Scientist: The target is the N(2)-fixation sustaining protein CowN, from Campylobacterales.

Target sequence: MSSIFINKGVEMMESEKSGGMDRYVTFERIDCFKNAHEVVSNALRVLEANPEMKNPFWEKFCSKIPDSFYSYTPQEDLLYLVCANVFYLEELFDEAEDEEGQAIMSRCEFECC

Starting minibinder: GPIDFSKVNVTDEQLDRLIALYEEQREKGGYYFQKILRDFRKKSRKEVRDRLIEKNIDFNGFPKEPGKEEELKKEIEKILQ

Modelled complex:
Amino acid sequence: MSSIFINKGVEMMESEKSGGMDRYVTFERIDCFKNAHEVVSNALRVLEANPEMKNPFWEKFCSKIPDSFYSYTPQEDLLYLVCANVFYLEELFDEAEDEEGQAIMSRCEFECC
Amino acid sequence: GPIDFSKVNVTDEQLDRLIALYEEQREKGGYYFQKILRDFRKKSRKEVRDRLIEKNIDFNGFPKEPGKEEELKKEIEKILQ
Repeated sequence: MSSIFINKGVEMMESEKSGGMDRYVTFERIDCFKNAHEVVSNALRVLEANPEMKNPFWEKFCSKIPDSFYSYTPQEDLLYLVCANVFYLEELFDEAEDEEGQAIMSRCEFECC
Repeated sequence: GPIDFSKVNVTDEQLDRLIALYEEQREKGGYYFQKILRDFRKKSRKEVRDRLIEKNIDFNGFPKEPGKEEELKKEIEKILQ
């Protein structure tokens, strides 16, 4: 009785063990430089595809893009640029009807700003 | 009392006062000003943005200061009442 019970319990424990706890600490983590880089990359794509949306504000924004963006060297200056311009970036993606940009901007703001 | 920003129709006078507040606070409160504006109607957010672009005002609201969001929210509510 007890040995059979114990064997069945062990089988149930092994099956449950393989599913959950090892994956509680996942590779999902927030990379705010990557998030900011994706926002700026998408904004540049939108402006290149829609030259009529360019104006003095976006010319100034582009002049402020730090070297960390171009070299892909993580520094906080890129995130600072993005978070300081959430209002303008959101409206840029909305006006371009860029659903990917809207999603990227929302994620970056929620996770990192 | 508290204002539901998503339901406010902003008058031209209120818009002028919002822009003046933005200009005054942009160095230290700009991020929080943006955050509050996102609760506004899309039309009102567009009007603020278009006016800032027209006046060639850029956004430079970092670093964040503790308590600034609540302070700005109260100032914006005064403008909208």

Colleague: The structures and binding effects here are computed estimates that only experiments could confirm.

Scientist: What happens with Y22V, K46Q, V48M and K64F in the binder?

Colleague: Predicted binding is much weaker, and the model cannot place the variant confidently. In the starting binder, Lys46 forms a salt bridge with target Glu95, and loop residue Lys64 hydrogen-bonds to the backbone of target Cys113. Glutamine lacks the charge and phenylalanine the side-chain donor. Binder Tyr22 and Val48 have no stable target contacts, though changing them could disturb the fold.

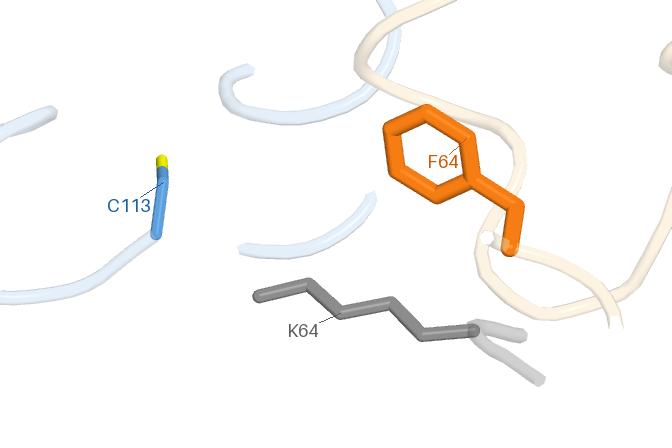
K64F near target Cys113, overlaid on the earlier pose, with the old side chain gray, the new one orange and target residues blue. These views use one predicted model apiece and draw its polar contacts as dashes; some don't hold up in repeat predictions, and the text doesn't count them.

Scientist: And D39Q alone?

Colleague: It is more likely to bind, by the model, and becomes the best design so far. Neither side chain at this second-helix position steadily touches the target, but binder Tyr31 and Arg38 gain packing against target Val86 and Phe87, respectively. The effect seems indirect, perhaps from removing a negative charge from a helix that faces target glutamates.

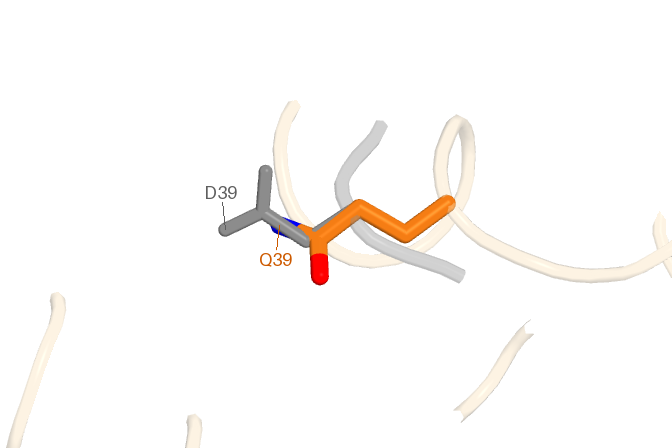
D39Q, with no target residue close enough to draw.

Scientist: With Gln39 carried forward, what do L37V, R38P and R45F do?

Colleague: They weaken predicted binding sharply, leaving no reliable pose. Binder Leu37, Arg38 and Arg45 all pack against target Phe87, while Arg38 pairs with target Glu90 and Glu109, and Arg45 with Glu91. The edits remove both charges, shorten the leucine and put proline into a helix. Any of these could hurt.

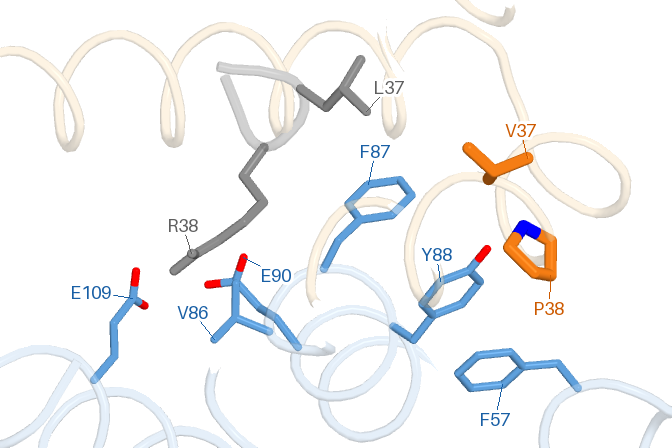
R38P and L37V overlaid on the earlier pose, near target Val86, Phe87, Glu90 and Glu109.

Scientist: What about R38K?

Colleague: Predicted binding is essentially unchanged, so Arg38 stays. Lysine keeps the salt bridges to target Glu90 and Glu109 and the packing on Phe87, although it loses Val86. Binder Leu52 also gains packing on target Tyr88. A long, positive side chain appears sufficient at position 38.

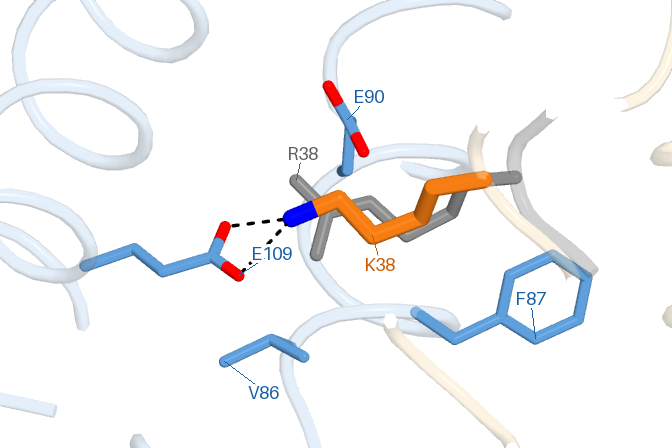
R38K with target Val86, Phe87, Glu90 and Glu109.

Scientist: How do Q34R, I53V and N56H fare?

Colleague: That variant is far less likely to bind, by the model, and its placement is uncertain. Binder Gln34, in the second helix, hydrogen-bonds to the target backbone at Ala84, Val86 and Phe87. Its amide can both donate and accept, whereas arginine's longer side chain only donates. The other edits shrink binder Ile53, which rests on target Phe57 and Tyr88, and replace Asn56, which hydrogen-bonds to target Lys60.

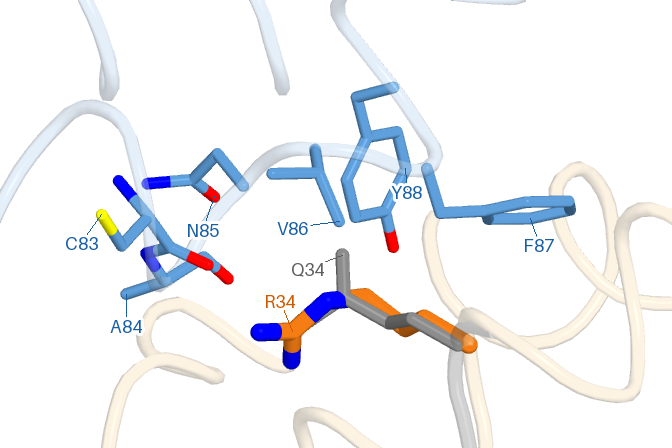
Q34R overlaid on the earlier pose, beside target Ala84, Asn85, Val86 and Phe87.

Scientist: Take R49F, L52Y and F62L.

Colleague: Predicted binding falls steeply, with no convincing pose. Binder Arg49, in the third helix, lies against target Phe87 and Tyr88 and pairs with Glu95, a salt bridge phenylalanine cannot make. Binder Phe62 covers target Tyr80, Cys83 and Cys113, where leucine would offer less surface. Binder Leu52 only grazes target Tyr88, so tyrosine's effect there is hard to judge.

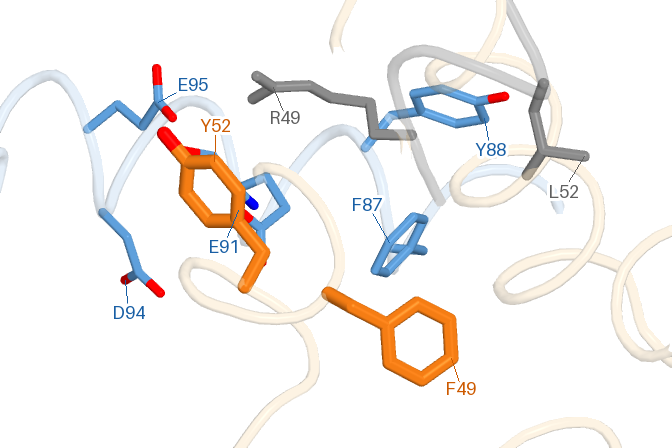
R49F and L52Y overlaid on the earlier pose, near target Phe87, Tyr88, Glu91 and Glu95.

Scientist: Suppose R38K comes with I53V, F59I and K64E.

Colleague: The model rates it much less likely to bind and settles on no firm pose. R38K is tolerated alone, which points toward the other edits. Smaller side chains at binder positions 53 and 59 may leave gaps around target Phe57, Phe87 and Tyr88. Glutamate at binder position 64 cannot donate lysine's hydrogen bond to target Cys113.

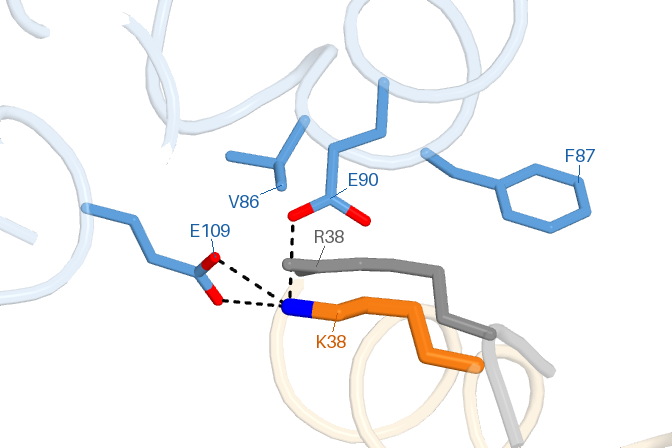
R38K near target Val86, Phe87, Glu90 and Glu109.

Scientist: What comes of Q34M, I57S and K64D?

Colleague: Much weaker predicted binding. Binder Met34 packs on target Phe87 and Tyr88 but loses glutamine's hydrogen bonds to the backbone. Binder Ile57 has a backbone hydrogen bond to target Tyr88, whereas serine merely brushes that residue and Phe57. Binder Asp64 loses target Cys113, and Tyr31 stops packing on target Val86 and Glu109. Nonpolar contact apparently cannot make up for these combined losses.

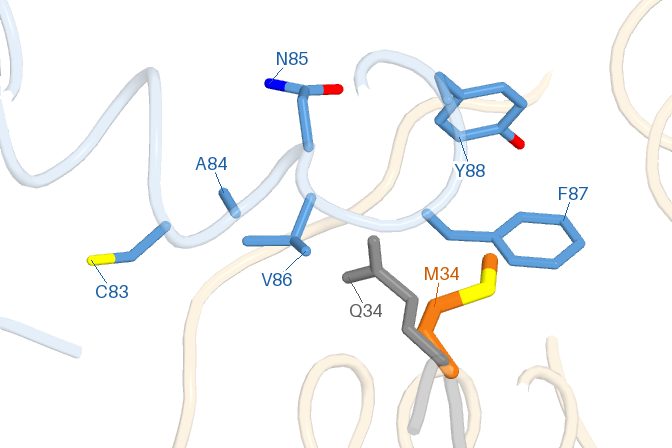
Q34M beside target Ala84, Val86, Phe87 and Tyr88.

Scientist: And Y31F, R49N, L52E and F59N together?

Colleague: The variant is far less likely to bind, by the model, which finds no dependable pose. Binder Tyr31 packs on target Val86, Glu109 and Cys113 and hydrogen-bonds to Glu109, presumably through the hydroxyl that phenylalanine lacks. The other edits remove binder Arg49's charge and put short or acidic polar groups by target Phe87 and Tyr88, whose rings probably prefer nonpolar cover.

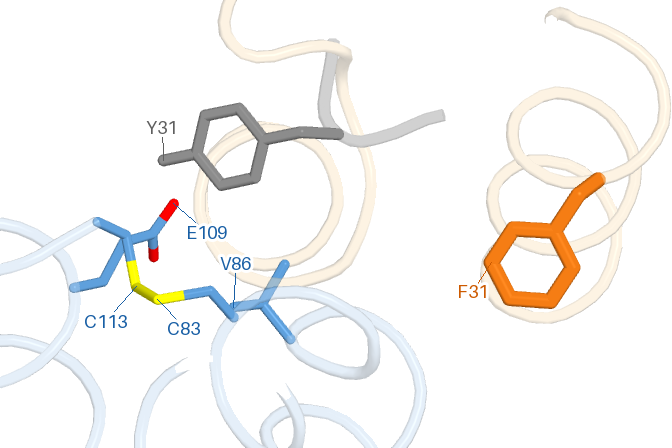
Y31F overlaid on the earlier pose, near target Val86, Glu109 and Cys113.

Scientist: How about R38N, R45L and K64Q?

Colleague: Predicted binding drops a long way, and no pose is trustworthy. Every edit removes a positive charge from the binder. Asn38 and Leu45 cannot form the arginines' salt bridges to target Glu90, Glu109 and Glu91, a plausible cause. Binder Gln64 could still donate a hydrogen bond to target Cys113, but may not reach it.

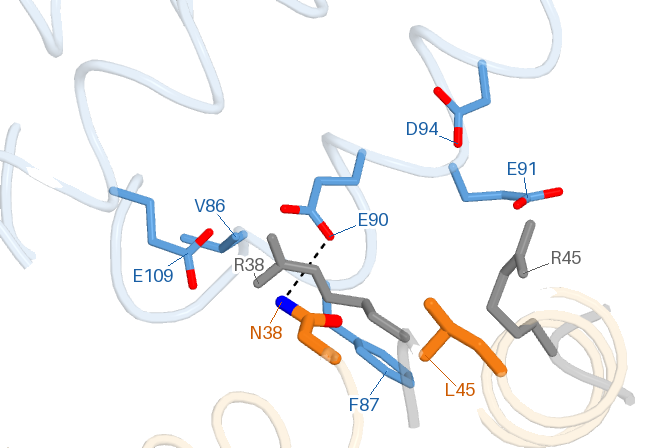
R38N and R45L near target Phe87, Glu90, Glu91 and Glu109.

Scientist: What is the outcome for Y31E, R45H, K46R and D58Q?

Colleague: A large loss in predicted binding, again without a reliable placement. Y31E swaps a packing ring for a negative charge near target Glu109. Histidine is shorter than binder Arg45 and mostly neutral, a poor partner for target Glu91. D58Q removes the charge that pairs with target Lys60 and Lys64. K46R is conservative, at a position that now hardly reaches target Glu95.

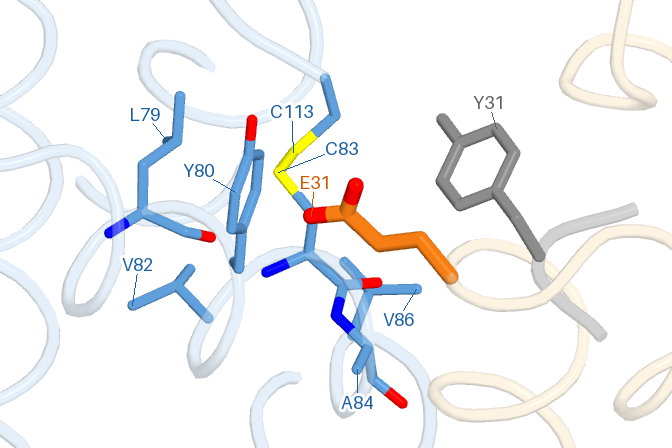
Y31E overlaid on the earlier pose, near target Cys83, Val86 and Cys113.

Scientist: And V48I, G61S and K68A?

Colleague: Predicted binding is stronger, making this the best design so far. In the binder's third helix, Val48 only skims target Phe87, while the larger isoleucine packs against it. Binder position 61 stays at the fringe of target Ala84, and position 68 has no lasting target contact either way. Better cover of Phe87 is a reasonable explanation, though no variant isolates it.

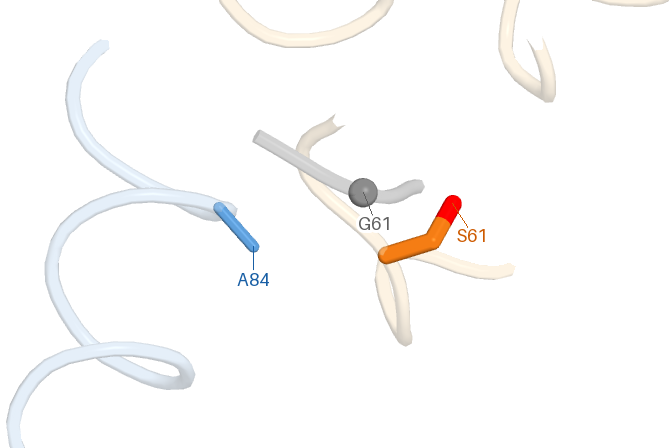
G61S beside target Ala84.

Scientist: Keeping those edits, what does L37H do?

Colleague: It makes the binder much less likely to bind, by the model. Histidine still packs on target Phe87, but binder Arg38 loses that ring, and Tyr31 loses its packing on target Val86 and hydrogen bond to Glu109. New contacts from binder Asn56 and Asp58 to target Lys60 don't compensate. A polar ring probably fits this nonpolar spot poorly and unsettles the second helix.

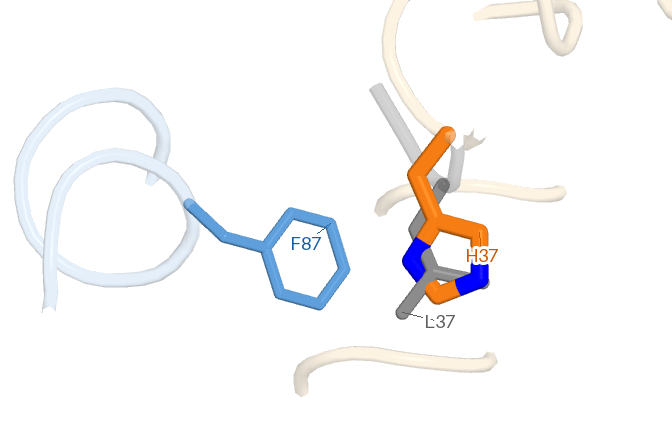
L37H against target Phe87.

Scientist: What about R26K, K42P, L52F and N60D?

Colleague: This variant is more likely to bind, by the model, and takes over as the best design so far. Binder Asp60 makes a salt bridge with target Lys64, where asparagine had no steady contact. Binder Arg45 gains one with target Asp94, while Arg49 loses its own with Glu91. Binder Phe52 only grazes target Tyr88, whereas leucine packed on both it and Phe87, and positions 26 and 42 stay out of contact. The new charge pairs may explain the gain, but the credit cannot be divided.

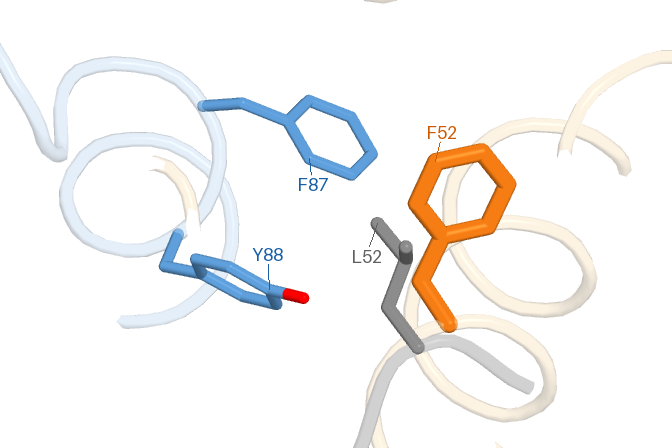
L52F near target Phe87 and Tyr88.

Scientist: On that background, how do Q34R, R45H and F62W do?

Colleague: Predicted binding is far weaker, and the pose is unresolved. Arginine again replaces the binder amide that engages the target backbone, and histidine is unlikely to keep binder Arg45's bridges to target Glu91 and Asp94. Tryptophan may be too bulky where binder Phe62 meets target Tyr80, Cys83 and Ala84.

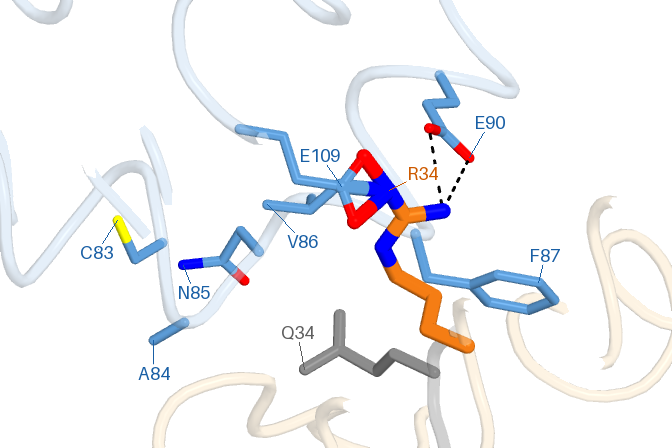
Q34R near target Ala84, Val86 and Phe87.

Scientist: And Q34F, R38E and D60A?

Colleague: By the model, binding becomes much less likely, with no credible pose. Phenylalanine cannot make binder Gln34's side-chain hydrogen bonds. R38E turns attraction to target Glu90 and Glu109 into probable repulsion, and D60A removes the partner of target Lys64.

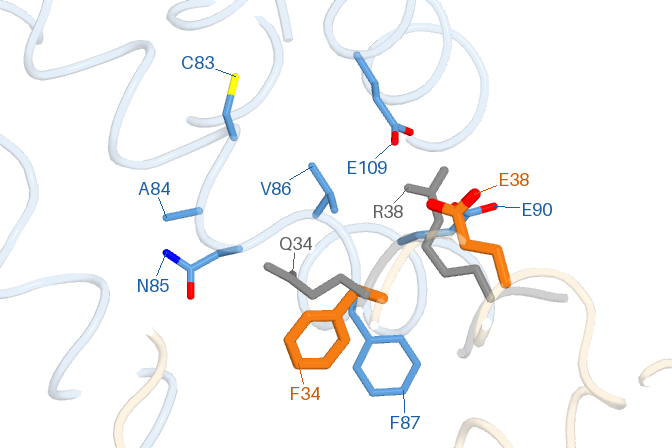
Q34F and R38E overlaid on the earlier pose, near target Val86, Phe87, Glu90 and Glu109.

Scientist: What do E27D, G30S and I53F give?

Colleague: Stronger predicted binding, so these edits are kept. Binder Phe53 packs on target Phe57 and Tyr88 just as isoleucine does, perhaps filling the space more fully. Binder positions 27 and 30 make no steady target contact before or after, although serine might stiffen the second helix relative to glycine. The contacts alone don't explain the gain.

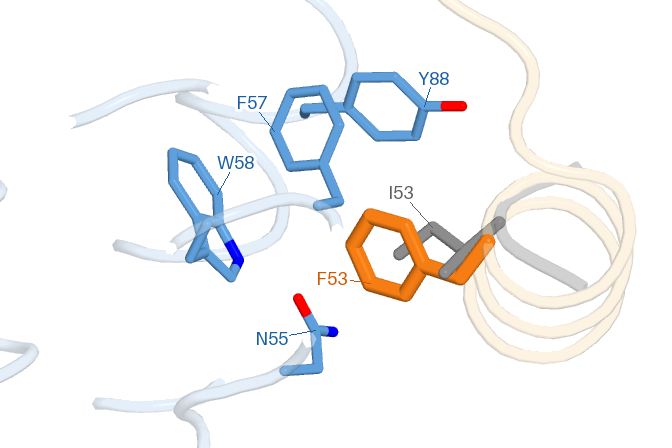
I53F among target Asn55, Phe57, Trp58 and Tyr88.

Scientist: Which design is best overall?

Colleague: That last variant, which carries R26K, E27D, G30S, D39Q, K42P, V48I, L52F, I53F, N60D, G61S and K68A. Its predicted binding is much stronger than the starting design's, and its modelled interface is confident.

Final sequence: GPIDFSKVNVTDEQLDRLIALYEEQKDKGSYYFQKILRQFRPKSRKEIRDRFFEKNIDFDSFPKEPGAEEELKKEIEKILQ

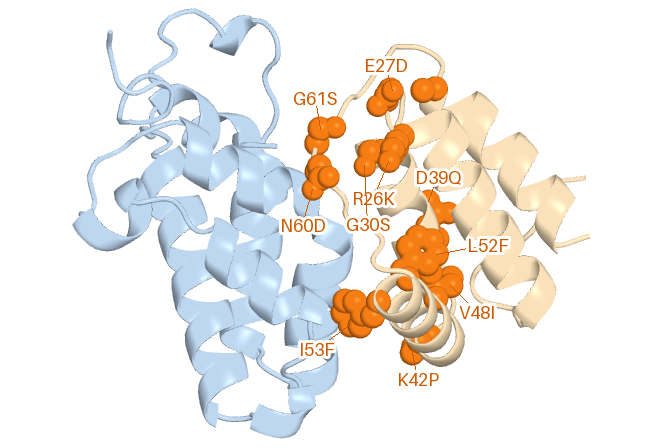
The final complex, with the target pale blue, the binder pale orange and side chains that differ from the start as orange spheres.

Scientist: So what does this target want from a binder?

Colleague: The predictions favor nonpolar cover for its exposed rings. Binder Leu37, Ile48 and Phe59 pack on target Phe87, and Phe52, Phe53 and Phe59 on Tyr88. Binder Phe53 also reaches target Phe57, while Phe62 covers Tyr80.

Around that core, they favor matched charges: long, positive side chains at binder positions 38, 45 and 49 for target Glu90, Glu91, Asp94, Glu95 and Glu109, and aspartates at 58 and 60 for target Lys60 and Lys64. They also retain hydrogen bonds from binder Gln34 to the target backbone at Ala84, Val86 and Phe87, from Tyr31 to Glu109, from Lys64 to Cys113, and from the Ile57 backbone to Tyr88.

They argue against histidine at binder position 37, and against replacing Gln34, shrinking the core side chains or removing the paired charges. Only the histidine warning rests on a single edit; the others are inferred from combinations.